The binder covered a largely nonpolar surface on a DinB-like domain-containing protein from Bacillaceae, formed by several helices, a proline-containing loop and a short stretch of strand, with a few charged side chains among them. It was an 88-residue minibinder that met this surface through its first two helices and the loop between them.

Target sequence: MEYRSSFFVWAVLETGFFCFLFYNKRENVNGGMFMAIWERVNFTRTATVNTLEKIDEGKWDQQPEGFPNTIRWNAGHIYLVMEALMTKAAPDLETNIQKYAPFFSPGTKPSDWPDTVPSKEDIIHLLVDQQKRMQQHLDSRLSDQPANEIMIGPLKLESIDDLLNFLLFHEGMHLGVIQSQMKLV

Starting binder sequence: SSDDEDDVKKLITEKFAKAGKFDANDFVELLIFDFFGDDGEEGDEELAKIVARFLKKHGVDVKDFIKEYPAKSPKQRRIYRLALEAAQ

The predicted pose of the binder on its target:
């Protein structure tokens, strides 16, 4: 991999004006790309939402043989895990894990749900809103350490950026399950 | 995770989410167990420690929890016994 760093500094000192507008953040020199974390988050969430939108609501609660849960459960679980981890990392975020925990937390299952459950429309809206809300609140904080230590087994998440990268992995895993389930329902 | 383990996680979640006492730390602890825990005896010990810490954090005696939610299987009974020991 060839690394390129380019930043322009034109030190023009005229009557107190100083123009540093042109220092460039370096890109990877092999024409490789630094995807900003939000580009990766947005790409992943777009894939999730597009997949979910293609699945008729009537299929969201069908449980294929061999699966412990359903499309609805996995979609809500993607949402709730990001809410919970981000709340742990940034407790000043206003989130309400309580409302959705009975549906999508570890150990919950569709067969135990009450009569009223979050709809397809509700869950997709939550996923789209979460994407925007997280970027708004966390973009300036990516290098910050989480307010509370987060260990995922041997993996220590030492920045908000590290946490978002783990959440990409987690969302991808459950999107794969959803994509498998949708072929069987 | 086994059906017995899932029931225990669900009971903790439902009891305290309804009371507004299921925070992000509680969620993450269960998520990590679900991701890495096993169904064997070491998993029983790990889940029991989670249960004991969770109940202590929220001021609930382990004996009172067990009385409210009696074990449904030998595995759940083992988890509850280990939780009692961890709470001591």
């Amino acid at each position: 991999m060839e690394y390129r760093s380019s930043f322009f500094v034109w030190a023009v000192l005229e009557t107190g004006f100083f123009c540093f507008l042109f220092y460039n953040k370096r890109e990877n020199v092999n024409g490789g790309m630094f995807m900003a974390i939000w580009e990766r988050v947005n790409f992943t969430r777009t894939a999730t939402v597009n997949t979910l939108e293609k699945i008729d609501e009537g299929k969201w609660d069908q449980q294929p043989e061999g699966f412990p849960n359903t499309i609805r459960w996995n979609a809500g679980h993607i949402y709730l895990v990001m809410e919970a981890l981000m709340t742990k990392a940034a407790p000043d975020l206003e989130t309400n894990i309580q409302k959705y925990a009975p549906f999508f937390s570890p150990g919950t299952k569709p067969s135990d749900w009450p009569d009223t459950v979050p709809s397809k429309e509700d869950i997709i809206h939550l996923l789209v809103d979460q994407q925007k809300r997280m970027q708004q609140h966390l973009d300036s904080r990516l290098s910050d350490q989480p307010a509370n230590e987060i260990m995922i087994g041997p993996l220590k998440l030492e920045s908000i950026d590290d946490l978002l990268n783990f959440l990409l992995f987690h969302e991808g895993m459950h999107l794969g399950v959803i994509q498998s389930q949708m072929k069987l329902v | 995770s086994s059906d017995d383990e899932d029931d225990v996680k669900k009971l903790i979640t439902e009891k305290f989410a309804k009371a507004g006492k299921f925070d992000a730390n509680d969620f993450v602890e269960l998520l990590i167990f679900d991701f890495f825990g096993d169904d064997g005896e070491e998993g029983d010990e790990e889940l029991a420690k989670i249960v004991a810490r969770f109940l202590k954090k929220h001021g609930v005696d382990v004996k009172d929890f067990i009385k409210e939610y009696p074990a449904k299987s030998p595995k759940q009974r083992r988890i509850y016994r280990l939780a009692l020991e961890a709470a001591q």

All structures and binding outcomes described here were predicted by computation, and none was measured. Each mutant was made from, and compared with, the parent sequence, meaning the best design up to that point. Mutations were always in the binder.

The mutation D6→S replaced an aspartate in the first helix that rested against target G107. The mutant ranked far lower and was set aside. The model could not place it reliably on the target, so its contacts offered no explanation. Aspartate near the start of a helix can stabilize it, and that effect or the charge itself may have mattered.

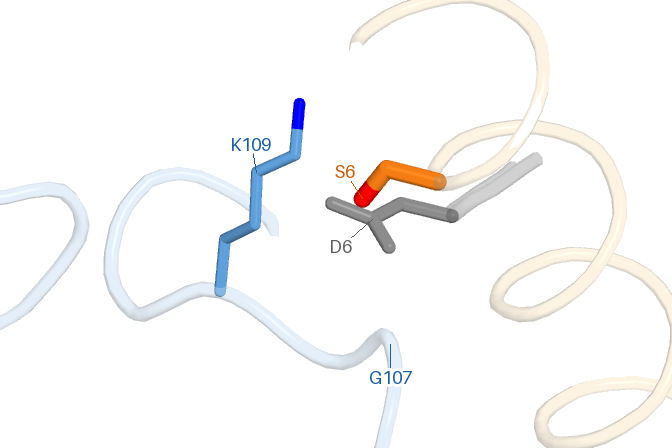
D6→S is shown beside target G107 and K109, with the old side chain in gray, the new one in orange and target residues in blue. The close-ups each come from a single predicted structure, whose polar contacts are dashed; the text counts only contacts that most of the models share.

K9→M and F35→M were made together, altering a first-helix lysine that touched target G107 and a second-helix phenylalanine that lay against target F169 and M173. The modelled interface improved greatly, and this mutant became the parent sequence. Binder M9 reached target P106 as well as G107, while binder M35 settled against target F166 and H170; binder F36 lost its contact with target G153. Flexible, nonpolar methionine plausibly suited both the proline and the aromatic patch, but the contributions of the two mutations were not separated.

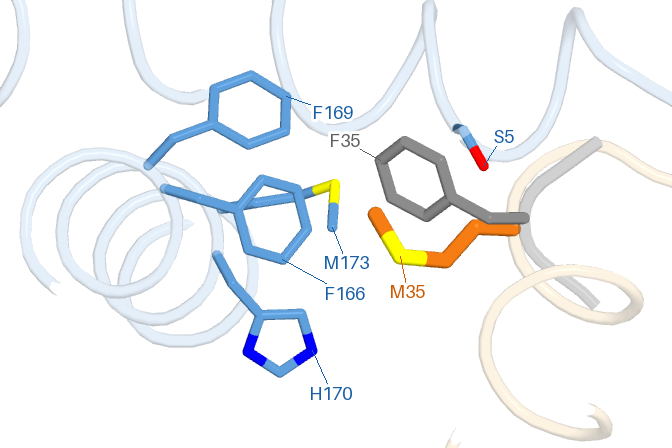
F35→M is shown among target F166, F169, H170 and M173.

In the binder's connecting loop, F22→L replaced a ring that lay on target I97 and A101, at a position whose backbone hydrogen-bonded to target Q98. This mutant was predicted to bind worse. Leucine kept the backbone bond but neither nonpolar contact, and the binder shifted: its T13 left target A101 and hydrogen-bonded to the backbone of target P106, while its D6 left target G107. The smaller side chain probably could not span the surface that the ring had covered.

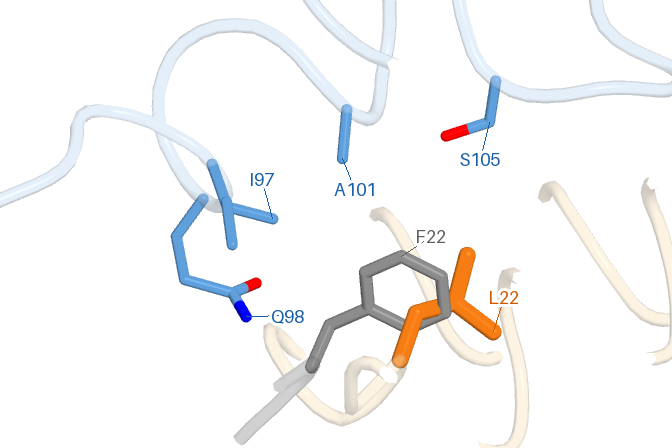
F22→L is shown with target I97, Q98, A101 and S105.

The neighboring mutation K21→Y changed a loop lysine that only grazed target Q98. The mutant ranked lower, leaving the parent sequence in place. Tyrosine found no consistent partner on the target, although binder K10 gained a contact with target G107. The contacts did not explain the decline; an exposed loop position may simply have suited a charged residue better.

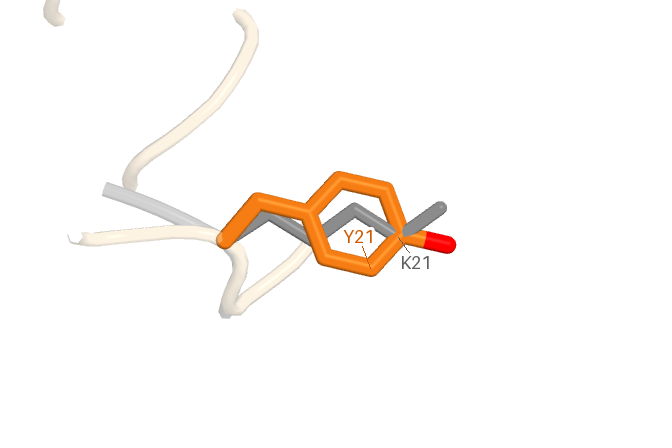
K21→Y is shown with the old binder laid onto the new pose and no target residue near enough to draw.

D6→Y was combined with G37→I, changing the aspartate beside target G107 and a loop glycine, just past the second helix, that had no stable contact with the target. By the model, this mutant was much less likely to bind. Binder Y6 still touched target G107, the isoleucine found no partner, and binder K10 lost target T108. Either removing the aspartate or restricting a flexible glycine turn could have been responsible.

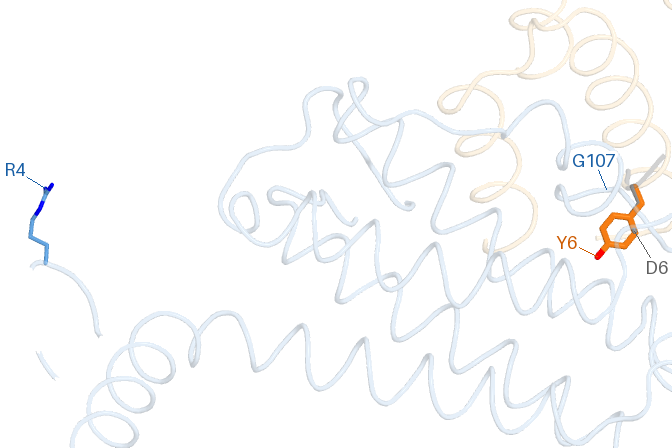
D6→Y is shown near target R4 and G107.

K10→R exchanged a first-helix lysine that lay against target T108 and D112 and formed a salt bridge with the latter. The mutant was predicted to bind better and was adopted as the parent sequence. Arginine kept the same partners, while binder M35 lost its contact with target H170. No new contact accounted for the gain, but the broad guanidinium group may have paired more favorably with the target's carboxylate.

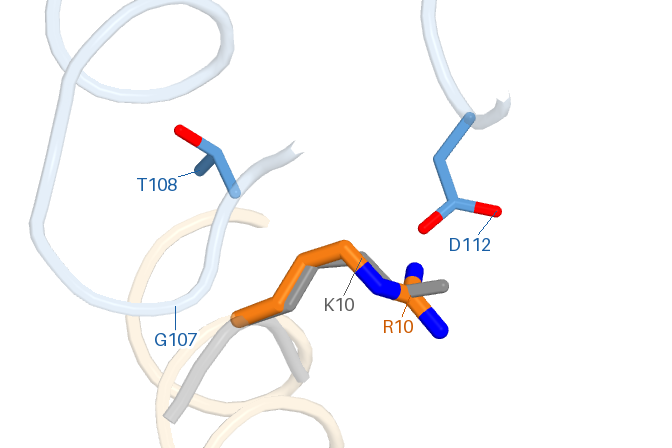
K10→R is shown with target G107, T108 and D112.

Further along the first helix, A17→V enlarged an alanine that sat against target P102. The modelled interface deteriorated, and the mutant was not retained. Valine touched the same proline, and binder M35 regained target H170, so the contacts gave no clear cause. A β-branched residue may have fitted less comfortably in the helix with the neighbors it had in this sequence.

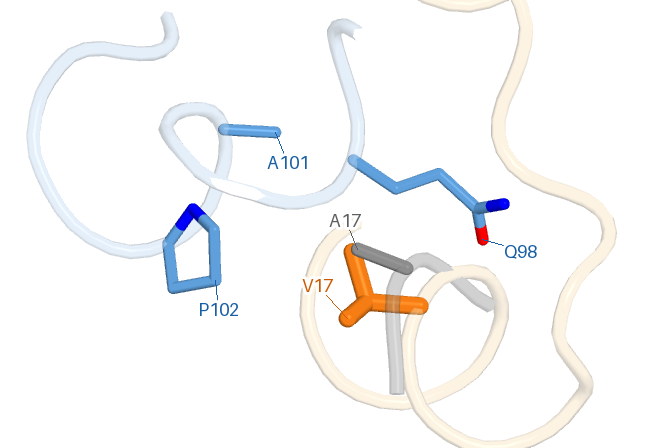
A17→V is shown beside target Q98, A101 and P102.

F22→M replaced the loop phenylalanine, which in this parent sequence touched target A101 and made a backbone hydrogen bond to target Q98. Predicted binding was far worse. Only the backbone bond survived at this position. The first helix also rearranged its contacts: binder D6 and M9 left target G107, and binder R10 moved from target T108 toward G107 and the like-charged K109. As with leucine, nonpolar character alone seemed insufficient to replace the flat ring.

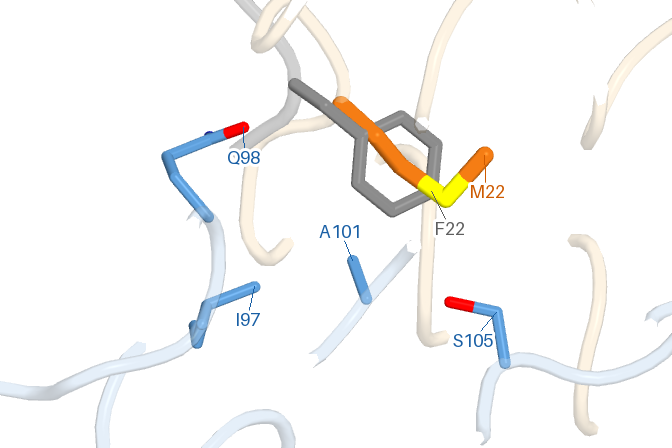
F22→M is shown with target I97, Q98, A101 and S105.

T13→V and G20→S changed a first-helix threonine resting on target A101 and a loop glycine at the fringe of target Q98. The pair ranked lower than the parent sequence. Binder V13 touched target S105 as well as A101, and the serine remained marginal. Elsewhere, binder D7 formed a salt bridge with target K109, and binder M35 reached target H170. These added contacts did not explain the result, which might have reflected loss of the threonine hydroxyl or of the glycine's backbone freedom.

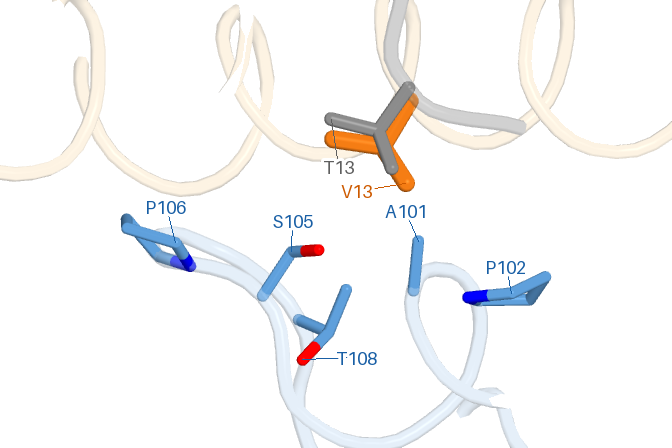
T13→V is shown among target A101, P102, S105, P106 and T108.

D6→S was paired with R10→K, altering the aspartate at target G107 and the arginine that touched target T108 and bridged to target D112. The modelled interface deteriorated sharply. Serine stayed on the glycine and lysine kept the salt bridge, but binder T13, A17 and F22 lost their respective interactions with target A101, P102 and Q98. New contacts from binder D7 and M35 did not compensate. The lysine merely restored the preceding parent sequence, so the size of the drop suggested a further cost from losing the aspartate.

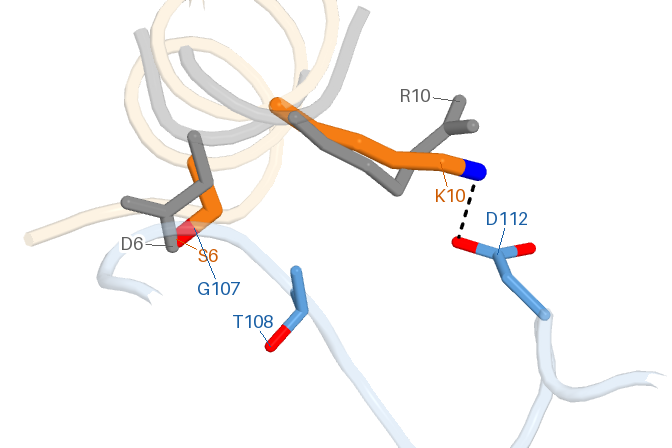
R10→K and D6→S are shown with target G107, T108 and D112.

R10→P and L31→E replaced that same salt-bridging arginine and a second-helix leucine lying against target V81 and P106. This mutant ranked far lower. Proline made no lasting contact, the binder shifted, and its D6 and M9 came away from the target loop around G107. Binder E31 hydrogen-bonded to target H77, H170 and H174, and binder D23 formed a salt bridge with target K88. Proline probably disturbed the helix, and burying a carboxylate may have cost more than the new bonds returned, though neither effect was isolated.

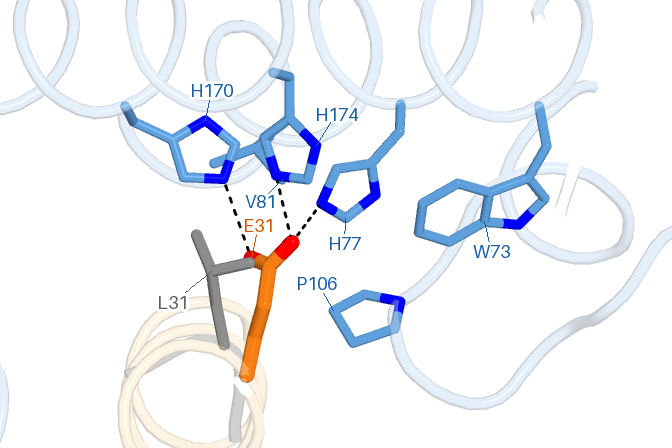
L31→E is shown near target H77, V81, P106, H170 and H174, with the old binder laid onto the new pose.

F16→L and A17→V changed adjacent first-helix residues, a phenylalanine that scarcely reached target Q98 and the alanine on target P102. The model judged this mutant more likely to bind, and both mutations entered the parent sequence. Each position kept its earlier contact, while binder G20 gained a backbone hydrogen bond to target Q98. Because A17→V alone had ranked lower, F16→L made the difference in the presence of valine. The smaller leucine may have made room for its neighbor or let the loop settle, but it was not tested alone.

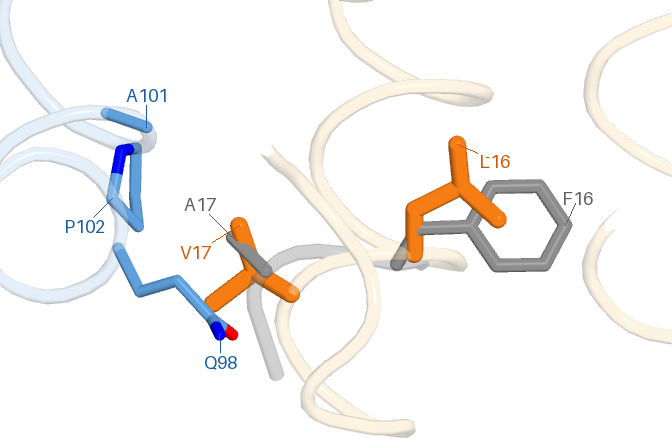
A17→V and F16→L are shown beside target Q98, A101 and P102.

In the second helix, N25→Y replaced an asparagine that hydrogen-bonded to target K88. The mutant was predicted to bind worse. Tyrosine lay against the lysine without that bond, and binder A24 lost its own contact with target K88. A compact hydrogen-bond acceptor apparently suited this site better than a bulky ring.

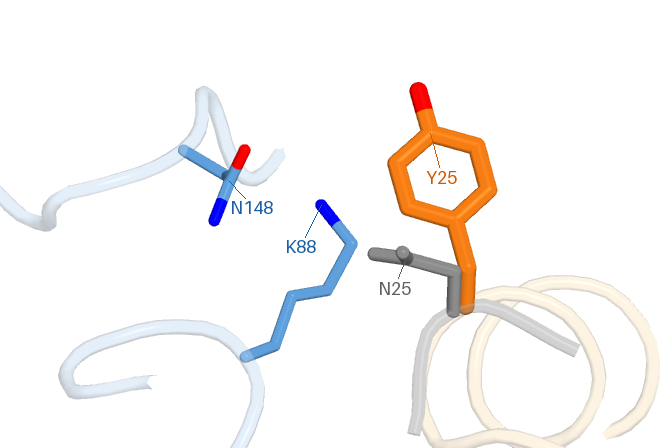
N25→Y is shown with target K88 and N148.

F22→S and L31→P together replaced the ring on target I97 and A101 and the leucine on target V81 and P106. By the model, binding became far less likely. No dependable arrangement of the complex emerged, so new contacts could not be assigned. Serine would have offered little nonpolar surface, and proline would probably have distorted the second helix; either might have sufficed.

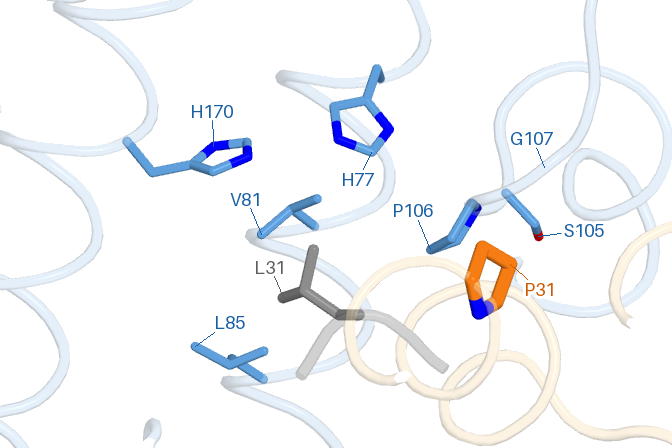
L31→P is shown near target H77, V81, L85, P106 and H170, with the mutant laid onto the earlier design's pose.

F22→L was then made in the parent sequence carrying L16 and V17, where the ring rested on target I97 and A101. It ranked far lower. Leucine made a backbone hydrogen bond to target Q98 but touched neither nonpolar partner, and binder A24 lost target A84. Together with the earlier leucine and methionine mutants, this suggested that the position depended on the ring's size and shape across different backgrounds.

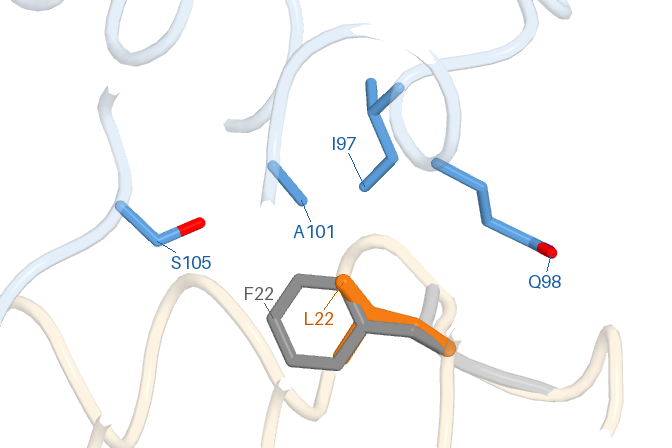
F22→L is shown alongside target I97, Q98, A101 and S105.

R10→E and F27→S changed the arginine paired with target D112 and a second-helix phenylalanine nestled among target L80, V81, A84, S105 and P106. The mutant was predicted to bind much worse, and its position on the target was uncertain. Glutamate would be expected to repel the target aspartate, and serine to leave the nonpolar pocket largely empty, but their separate costs remained unknown.

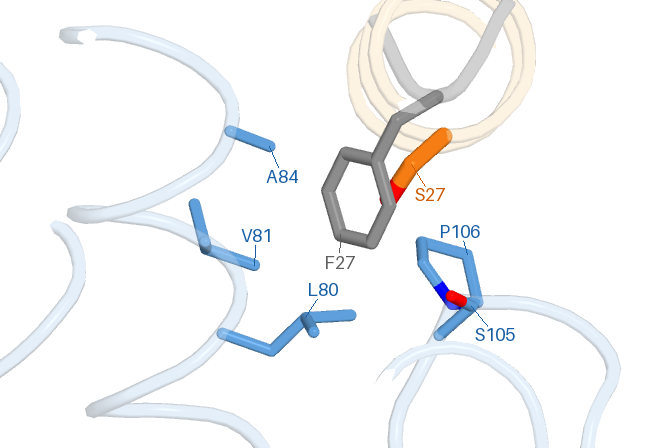
F27→S is shown among target L80, V81, A84, S105 and P106.

V17→L and F27→W enlarged both the valine on target P102 and the phenylalanine in that same pocket. The modelled interface deteriorated greatly. Binder L17 added target A101, and binder W27 kept the pocket contacts while hydrogen-bonding to target S105. However, binder G20, A24 and F36 lost their respective interactions with target Q98, A84 and G153. Extra bulk at one or both positions may have held the rest of the binder away from the surface.

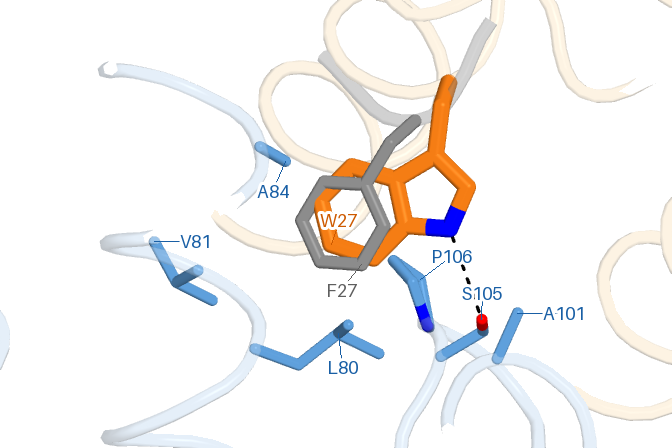
F27→W is shown with target L80, V81, A84, A101, S105 and P106.

The best design overall carried K9→M, K10→R, F16→L, A17→V and F35→M. It ranked far higher than the starting binder, and its interface was predicted with confidence.

Final binder sequence: SSDDEDDVMRLITEKLVKAGKFDANDFVELLIFDMFGDDGEEGDEELAKIVARFLKKHGVDVKDFIKEYPAKSPKQRRIYRLALEAAQ

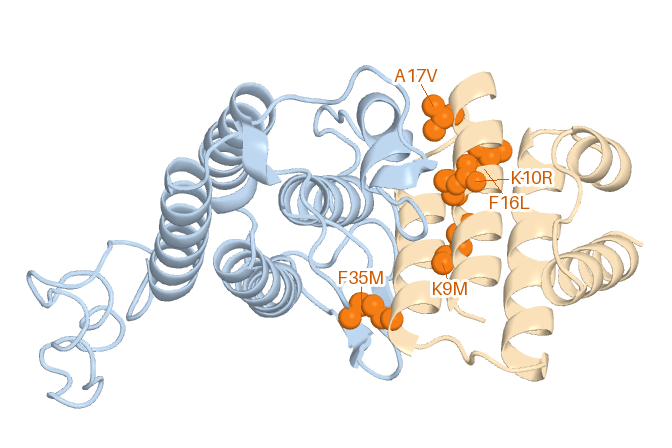
The whole final complex is shown with the target in pale blue, the binder in pale orange and side chains that differ from the start as orange spheres.

Against this target, the predictions favored a nonpolar face on the binder's second helix: F27 in the pocket between target L80, V81, A84 and P106, supported by binder A24, V28, L30 and L31. Binder I32 and F36 covered target I152, and binder M35 lay on target F166. Binder positions 27, 31 and 35 were changed only in double mutants, so their individual preferences were inferred. The evidence was more direct for phenylalanine at binder position 22, over target I97 and A101, for arginine at position 10, opposite target D112, and for hydrogen-bonding asparagine at position 25, beside target K88. Elsewhere in the first helix, the favored design kept aspartate at position 6, laid methionine at position 9 against target P106 and G107, and benefited from valine at position 17, if at all, only alongside leucine at position 16.

The predictions disfavored replacing binder D6 or exchanging binder F22 for a nonaromatic residue. They also went against mutants with proline in either contact helix, an acid at binder position 10 or 31, a much smaller or larger residue at position 27, or a substituted loop glycine. Additional contacts were not enough in themselves, and the model preferred conservative or nonpolar changes that left both helices and their connecting loop seated on the target.